The surface this binder covers is mostly helical, a stretch of aromatic and aliphatic side chains interspersed with basic ones, leading across a short loop to a helix with an acidic patch. It belongs to an HTH OST-type domain-containing protein from Parashewanella spongiae, and the sequence here may be just one domain of it.

Target sequence: MLLSIRLPTVYRNIAKSVRKLWFLRSSKIIHLLCDISEQSIENNGWVLLSTAGNIIKKQLPDELEHMKERYGHSSLKSLILASELFDVGEEKTPKGGKRVLFRLSDLGSTPDYS

The starting design is a three-helix minibinder of 71 residues: MTRRERMRRALEELLAIFEEEDPEDPIVRANIERTREYLADDNMSEARTALFEAGLRMMRRYRALMRAAAA

In silico complex, binder last:
Amino acid sequence: MLLSIRLPTVYRNIAKSVRKLWFLRSSKIIHLLCDISEQSIENNGWVLLSTAGNIIKKQLPDELEHMKERYGHSSLKSLILASELFDVGEEKTPKGGKRVLFRLSDLGSTPDYS
Amino acid sequence: MTRRERMRRALEELLAIFEEEDPEDPIVRANIERTREYLADDNMSEARTALFEAGLRMMRRYRALMRAAAA
């Protein structure tokens, strides 16, 4: 049952959202985050966001510089959450600070395509 | 069929979907350009393959929405 009876605006908004989601998911930043998580075998895919941020700054500085302009996100955490591709966790440090971790959700090992 | 072959086929179909869309839309043009860049790139991980295959499923649904909106 669709709630689309008031409807050209709803369809247009859905189409905008899908184009933007795909544009984000196909970005070099998201692809690099996927690769980083995939290589983190010993931590079950979990990676500190700060570690990934340093890697992105070194490998994709232009993507990081223009991240807000291109994708509408000013932090890696918000970008990751908007992609809907990653699990995100937080841990407290002994000094009372917080560390953010992420990992690729069970994307490549869950065969729900057929 | 190899992972690389599956990826190439998915990217080709994605490109065809985007080429059916409005070429005056800057996001559509950006998606076309990016898909062509990935077709030229032979560096494919398992995570990237899965991402593009899921993306193809999403874009097929998107194409269905666009066709319904045009009706």

All structures here are computed, so every effect on binding is a prediction and not a measurement.

At the start, binder helices 1 and 2 and the loop between them gather around target R19, W22 and F23, with helix 2 continuing to target S26 and H31. Helix 3 stretches from target E38 to Y11. Each variant is made from the running best, initially the starting design.

## Variant 1: R34M and F52W

Predicted binding after R34M and F52W is reduced. In the starting binder, R34 on helix 2 hydrogen bonds to the backbone of target F23 and to target S26 and Y71, while F52 on helix 3 rests against target W22 and H31.

The variant cannot be placed reliably on the target, so its contacts are unknown. Methionine cannot donate arginine's hydrogen bonds, and tryptophan may crowd the phenylalanine site, so either could be responsible. Neither is kept.

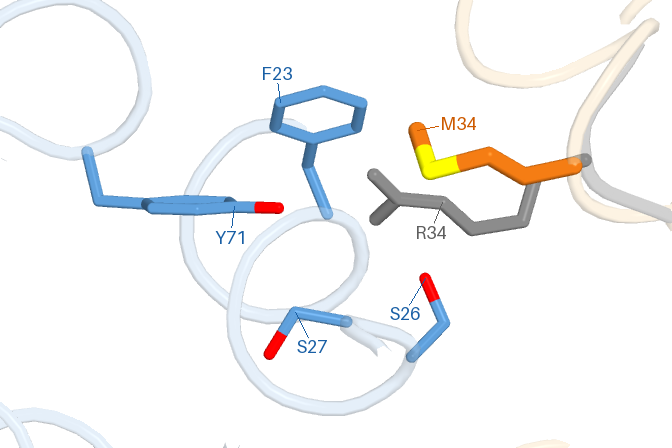
R34M with the variant overlaid on the earlier pose, showing the old side chain in gray, the new one in orange and target F23, S26, S27 and Y71 in blue. Dashes in these pictures mark polar contacts in a single prediction; the text goes by what most predictions agree on, which may be fewer bonds.

## Variant 2: I27V

The I27V mutant is expected to bind about as well as the running best. At this helix 2 position, isoleucine and valine both lean on target R19, suggesting that the extra carbon adds little. Binder L51 loses its contact with target H31 at no evident cost. I27 stays.

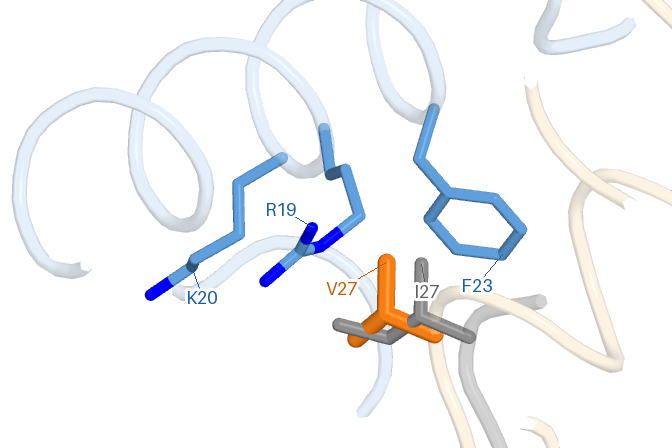
I27V beside target R19, K20 and F23.

## Variant 3: A68N

A68N appears inconsequential for predicted binding. The position lies near the end of helix 3, where neither residue keeps a steady hold on the target. Elsewhere, binder A47 loses its packing against target C34 and its backbone hydrogen bond to E38, and binder L51 leaves target H31, without an apparent penalty. A68 stays.

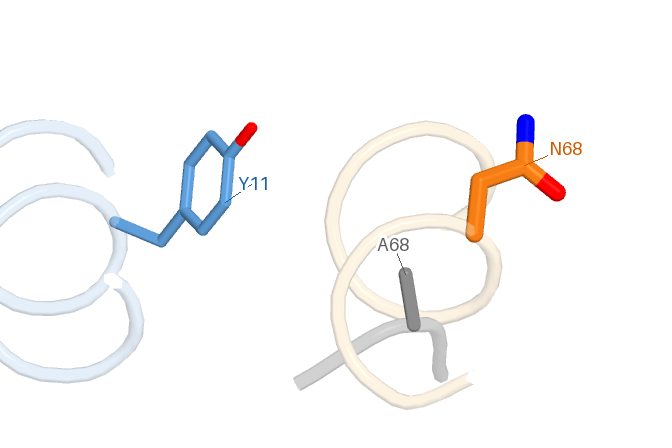
A68N shown with target Y11.

## Variant 4: N31L and S45N

Swapping in N31L and S45N is predicted to leave a much weaker binder. Binder N31, on helix 2, only grazes target R19, W22 and F23, and loop residue S45 hydrogen bonds to target D35.

No dependable model of the mutant complex emerges. Leucine may fit poorly where a small polar amide sat, or asparagine may disturb the loop, but the two effects cannot be separated. Both mutations are dropped.

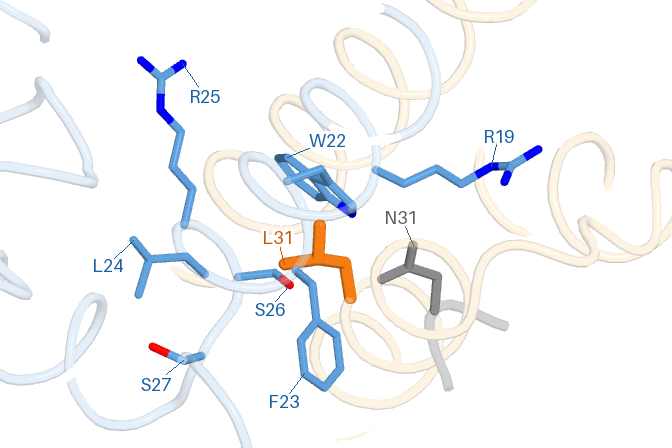
N31L overlaid on the earlier pose, with target R19 and W22 through S27.

## Variant 5: E21D

The modelled interaction between the target and the E21D variant benefits greatly. Glutamate, in the loop after binder helix 1, hardly engages target R19, whereas aspartate forms a salt bridge with it. Binder D25, already paired with that arginine, now packs against it too.

The charge is unchanged, so the likely explanation is geometry: a side chain shorter by one methylene seems to present its carboxylate in a better place. E21D joins the running best.

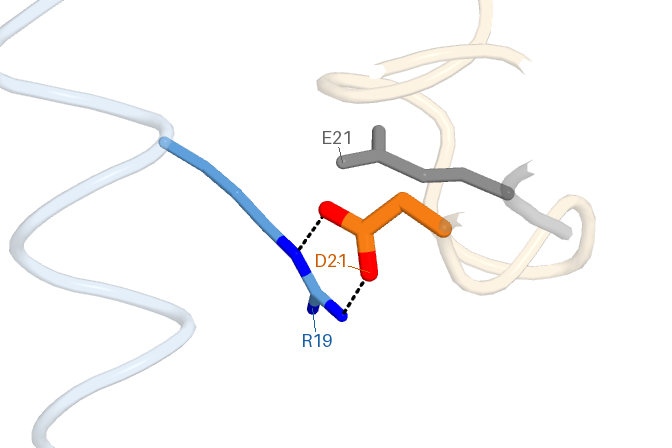
E21D beside target R19.

## Variant 6: L65Y and M66F

Should the binder carry L65Y and M66F, its predicted affinity will fall. Both sit late in helix 3. Tyrosine retains leucine's contacts with target Y11 and I14, while phenylalanine trades methionine's contact with target Y11 for A15 and V18.

Binder Y62 gains target I14 but loses A15 and its hydrogen bond to target R19. The added rings may be displacing a useful neighbour, and gains such as a salt bridge from binder R57 to target D112 do not compensate. The pair is discarded.

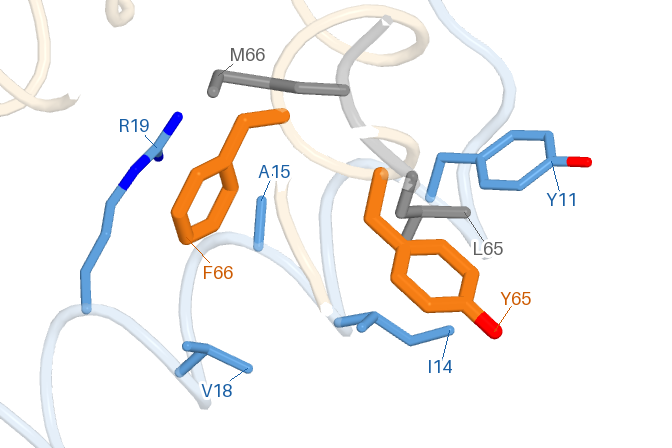
L65Y and M66F with target Y11, I14, A15, V18 and R19.

## Variant 7: F18Y and D21E

After F18Y and D21E, computed binding is sharply reduced. On binder helix 1, tyrosine keeps phenylalanine's packing against target W22 and adds a hydrogen bond to it. Binder E21 still makes a salt bridge to target R19 here, but D25 stops packing on that arginine, and binder M59 and M66 lose target V18 and Y11, respectively.

Undoing the favorable aspartate plausibly explains much of the drop, although the new hydroxyl may carry its own cost. Neither mutation goes forward.

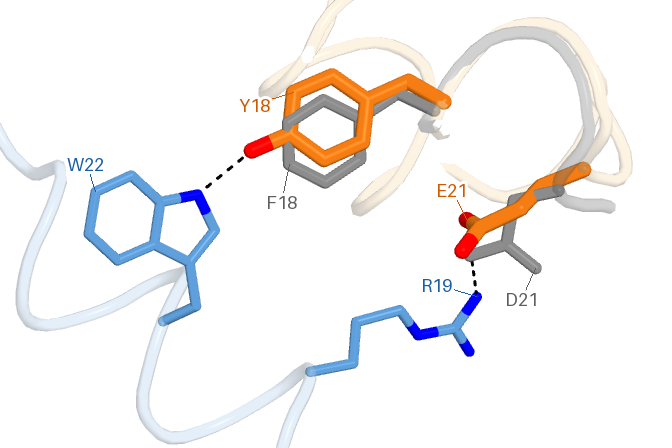
D21E and F18Y near target R19 and W22, with the old binder overlaid on the new pose.

## Variant 8: D21Q

The D21Q mutant is expected to bind far less avidly than the running best. Glutamine touches target R19 but, being neutral, cannot replace aspartate's salt bridge. Packing is also lost between binder D25 and target R19, and between binder Y62 and target V18. With nothing else changed, the short acid evidently suits this loop better than a longer amide. D21 stays.

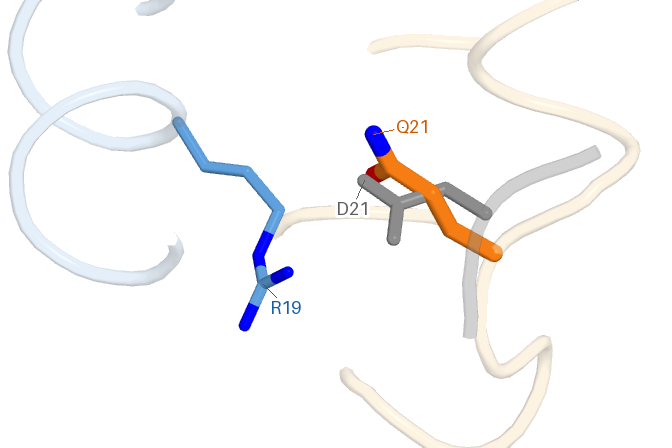
D21Q beside target R19.

## Variant 9: L51Y and Y62W

L51Y with Y62W appears highly detrimental to predicted binding. On helix 3, the new Y51 keeps leucine's contact with target L85 and also reaches L104. Farther along, binder W62 holds on to target A15 but gives up tyrosine's packing on V18 and hydrogen bond to R19.

Binder D25 also loses its packing on target R19, and binder L65 leaves target I14. The losses at position 62 are a reasonable suspect, but extra bulk at 51 may contribute. Both are dropped.

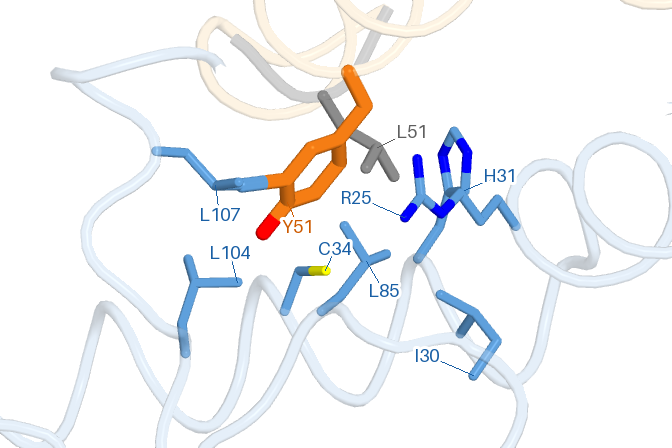
L51Y among target R25, I30, H31, C34, L85, L104 and L107.

## Variant 10: G55I and M66L

Introducing G55I and M66L is predicted to make the binder much weaker. G55, on binder helix 3, just brushes target W22, while isoleucine presses against both W22 and R25. Leucine at binder position 66 keeps methionine's contact with target Y11.

Binder M58 loses target W22, and binder N31 moves its packing from target F23 to W22. Glycine may be leaving room for the target's tryptophan, though this pair cannot isolate that effect. Neither mutation is kept.

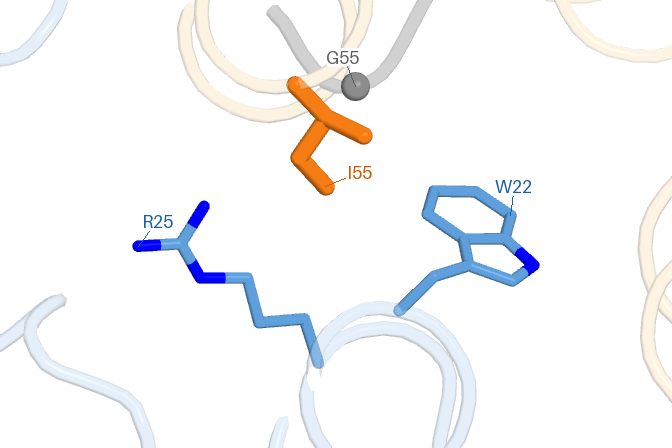
G55I beside target W22 and R25.

## Variant 11: Y38A

The modelled interaction between the target and the Y38A variant suffers badly. Y38, on binder helix 2, lies against target S26 and H31, hydrogen bonding to the S26 backbone and to H31. The mutant has no trustworthy docked arrangement, but a methyl group offers neither the ring's surface nor its hydrogen bonding group, which probably explains the loss. The alanine is rejected.

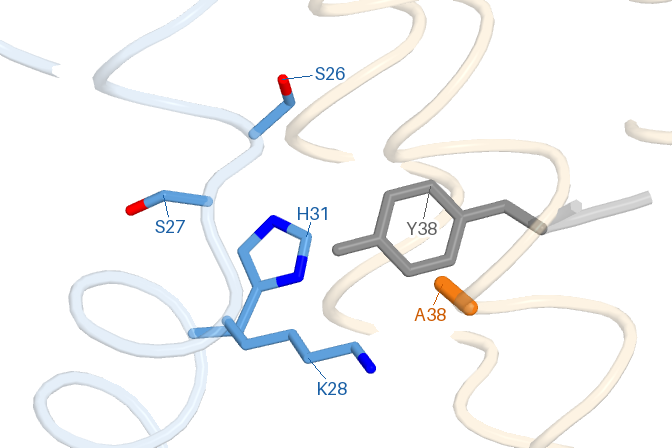
Y38A overlaid on the earlier pose, with target S26, S27, K28 and H31.

## Variant 12: E19Q and Y38W

If the binder carries E19Q and Y38W, its affinity is predicted to rise. Tryptophan preserves the hydrogen bond to the target S26 backbone and the packing on H31. It rests on target K28 in place of S26 and gives up the hydrogen bond to H31. Binder D25 gains a salt bridge to target K16.

Binder position 19, on helix 1, has no lasting target contact in either form. That makes the indole the more obvious cause, but removing a negative charge could help indirectly. Both mutations enter the running best.

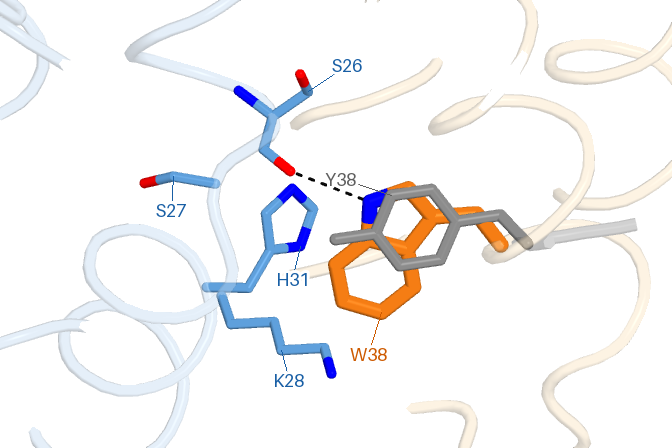
Y38W with target S26, S27, K28 and H31.

## Variant 13: G55V

Predicted binding after G55V is greatly reduced. Valine packs against target W22, which glycine only skimmed, and the binder shifts. Binder L11, N31 and T35 gain contacts with that tryptophan while M58 loses its own. The links from binder D25 to target K16 and from binder S45 to target D35 also break.

This single mutation supports the inference from G55I: a branched side chain here seems to occupy space that target W22 needs. G55 stays.

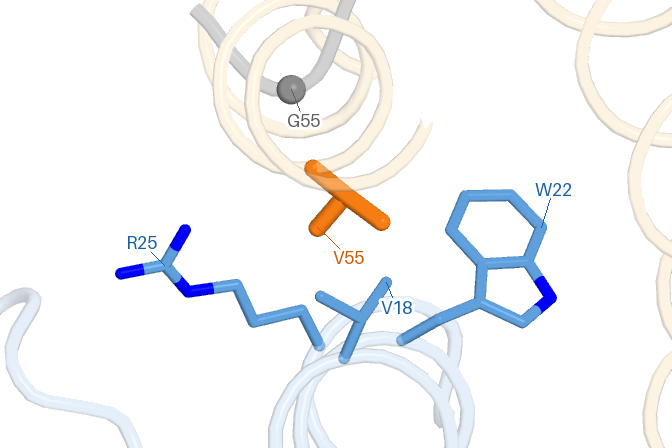
G55V with target V18, W22 and R25.

## Variant 14: N31K

The N31K mutant should, by prediction, bind far less avidly than the running best. Binder N31 at this stage hydrogen bonds to the backbone of target R19 and touches F23. Lysine spreads over target R19, W22 and F23, but loses the hydrogen bond and brings a positive charge close to the arginine.

Binder D25 and I27 both stop packing on target R19. Charge repulsion and the loss of a compact polar partner are plausible causes. N31 stays.

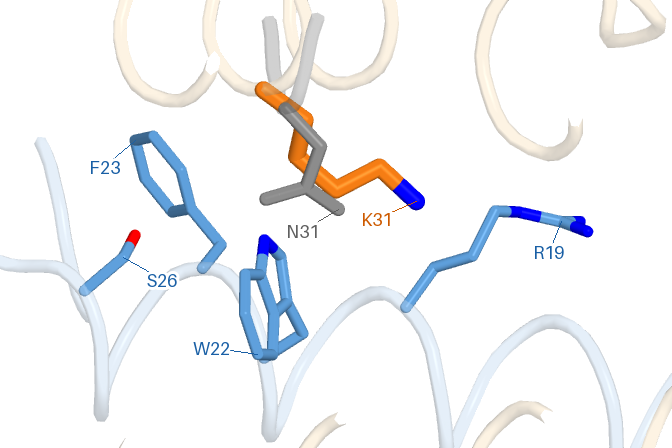
N31K with target R19, W22, F23 and S26.

## Variant 15: F18W and A47L

F18W with A47L appears beneficial to modelled binding. Binder W18 spans target R19 and W22, where phenylalanine reached only W22. At the start of helix 3, L47 lies along target C34, D35 and E38, replacing alanine's packing and backbone hydrogen bond at E38 alone.

Binder N31 gains target W22, and binder L51 exchanges target L85 for C34. Broader packing seems to outweigh the lost polar links, which include binder D25 to target K16 and binder S45 to target D35. Both mutations are carried forward, with their separate shares unknown.

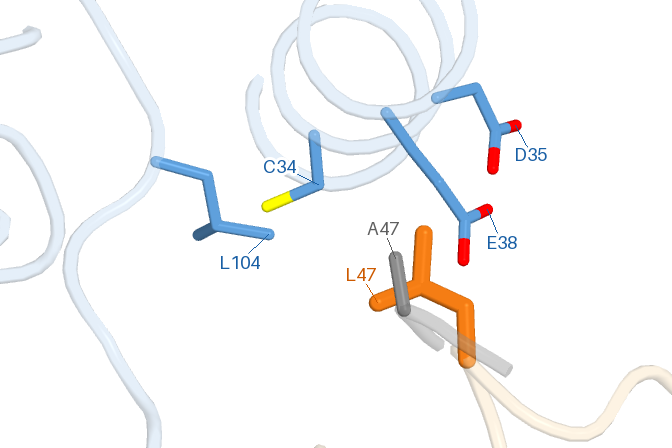
A47L with target C34, D35, E38 and L104.

## Variant 16: D21M and A30I

Swapping in D21M and A30I is expected to leave a roughly equally good binder. Methionine replaces the salt bridge to target R19 with packing, and isoleucine on helix 2 touches target F23 as alanine did.

The binder repositions: its I27 moves from target R19 and K20 to F23, its E37 pairs with target K28, and its L47 reaches target L104. These gains may offset the missing charge, so the salt bridge is apparently replaceable in some settings. The running best is unchanged.

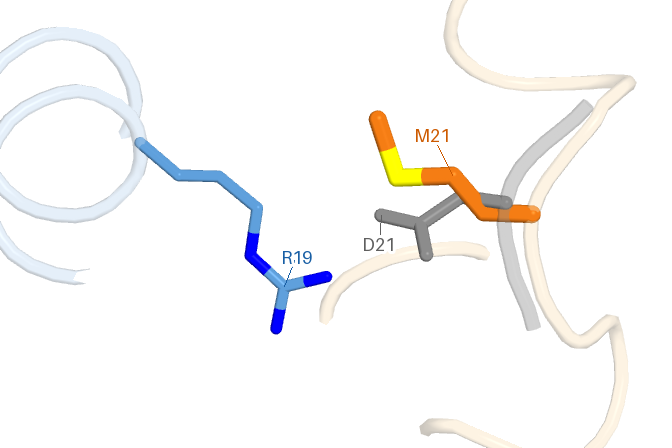
D21M beside target R19, with the old binder overlaid on the new pose.

## Variant 17: W18Y and N31K

With W18Y and N31K, the computed interaction with the target suffers severely. Tyrosine merely skims target W22 and F23, where tryptophan covered R19 and W22. Lysine keeps target F23 but loses asparagine's packing on W22 and hydrogen bond to the R19 backbone.

The pose shifts, and binder D25 and I27 no longer pack on target R19. N31K was already very unfavorable alone, so the cost of W18Y is uncertain. Neither is kept.

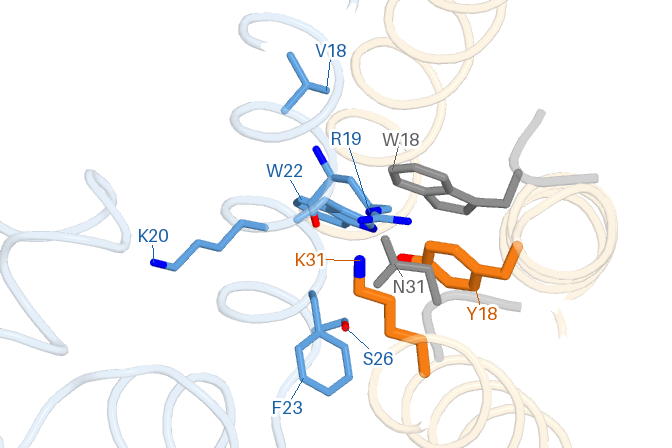
N31K and W18Y with target V18, R19, K20, W22, F23 and S26.

## What the predictions favor

The overall best is variant 15, carrying F18W, E19Q, E21D, Y38W and A47L. Its interface is modelled with confidence, and it is predicted to bind far better than the starting design.

Final sequence: MTRRERMRRALEELLAIWQEDDPEDPIVRANIERTREWLADDNMSELRTALFEAGLRMMRRYRALMRAAAA

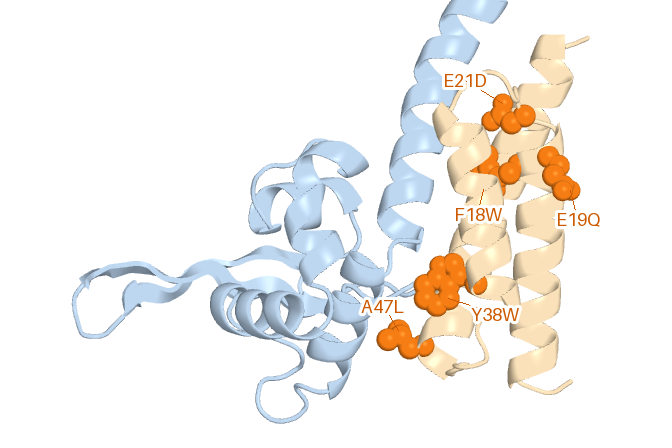
The whole final complex, with the target in pale blue, the binder in pale orange and side chains that differ from the start as orange spheres.

The predictions favor surrounding target R19 with short acids at binder positions 21 and 25, while binder N31 hydrogen bonds to its backbone. Aspartate at 21 is the clearest single gain, although methionine is tolerated alongside A30I. Tryptophans at binder positions 18 and 38 are also favored, each tested with a partner mutation. The first covers target R19 and W22, and the second packs on target H31 and bonds to the S26 backbone.

The rest of the interface rests on binder R34 hydrogen bonding around target F23 and S26, binder R48 pairing with target D35, and a largely hydrophobic face of helix 3 made of L47, L51, F52, M59, Y62, L65 and M66.

On the binder, the predictions argue against branched side chains in place of G55, lysine at 31, alanine at 38, and glutamate or glutamine at 21. Every variant that puts larger aromatics on helix 3 also fares worse, though always as a double mutation, so that face seems best served by its existing ring sizes, with room left for target W22.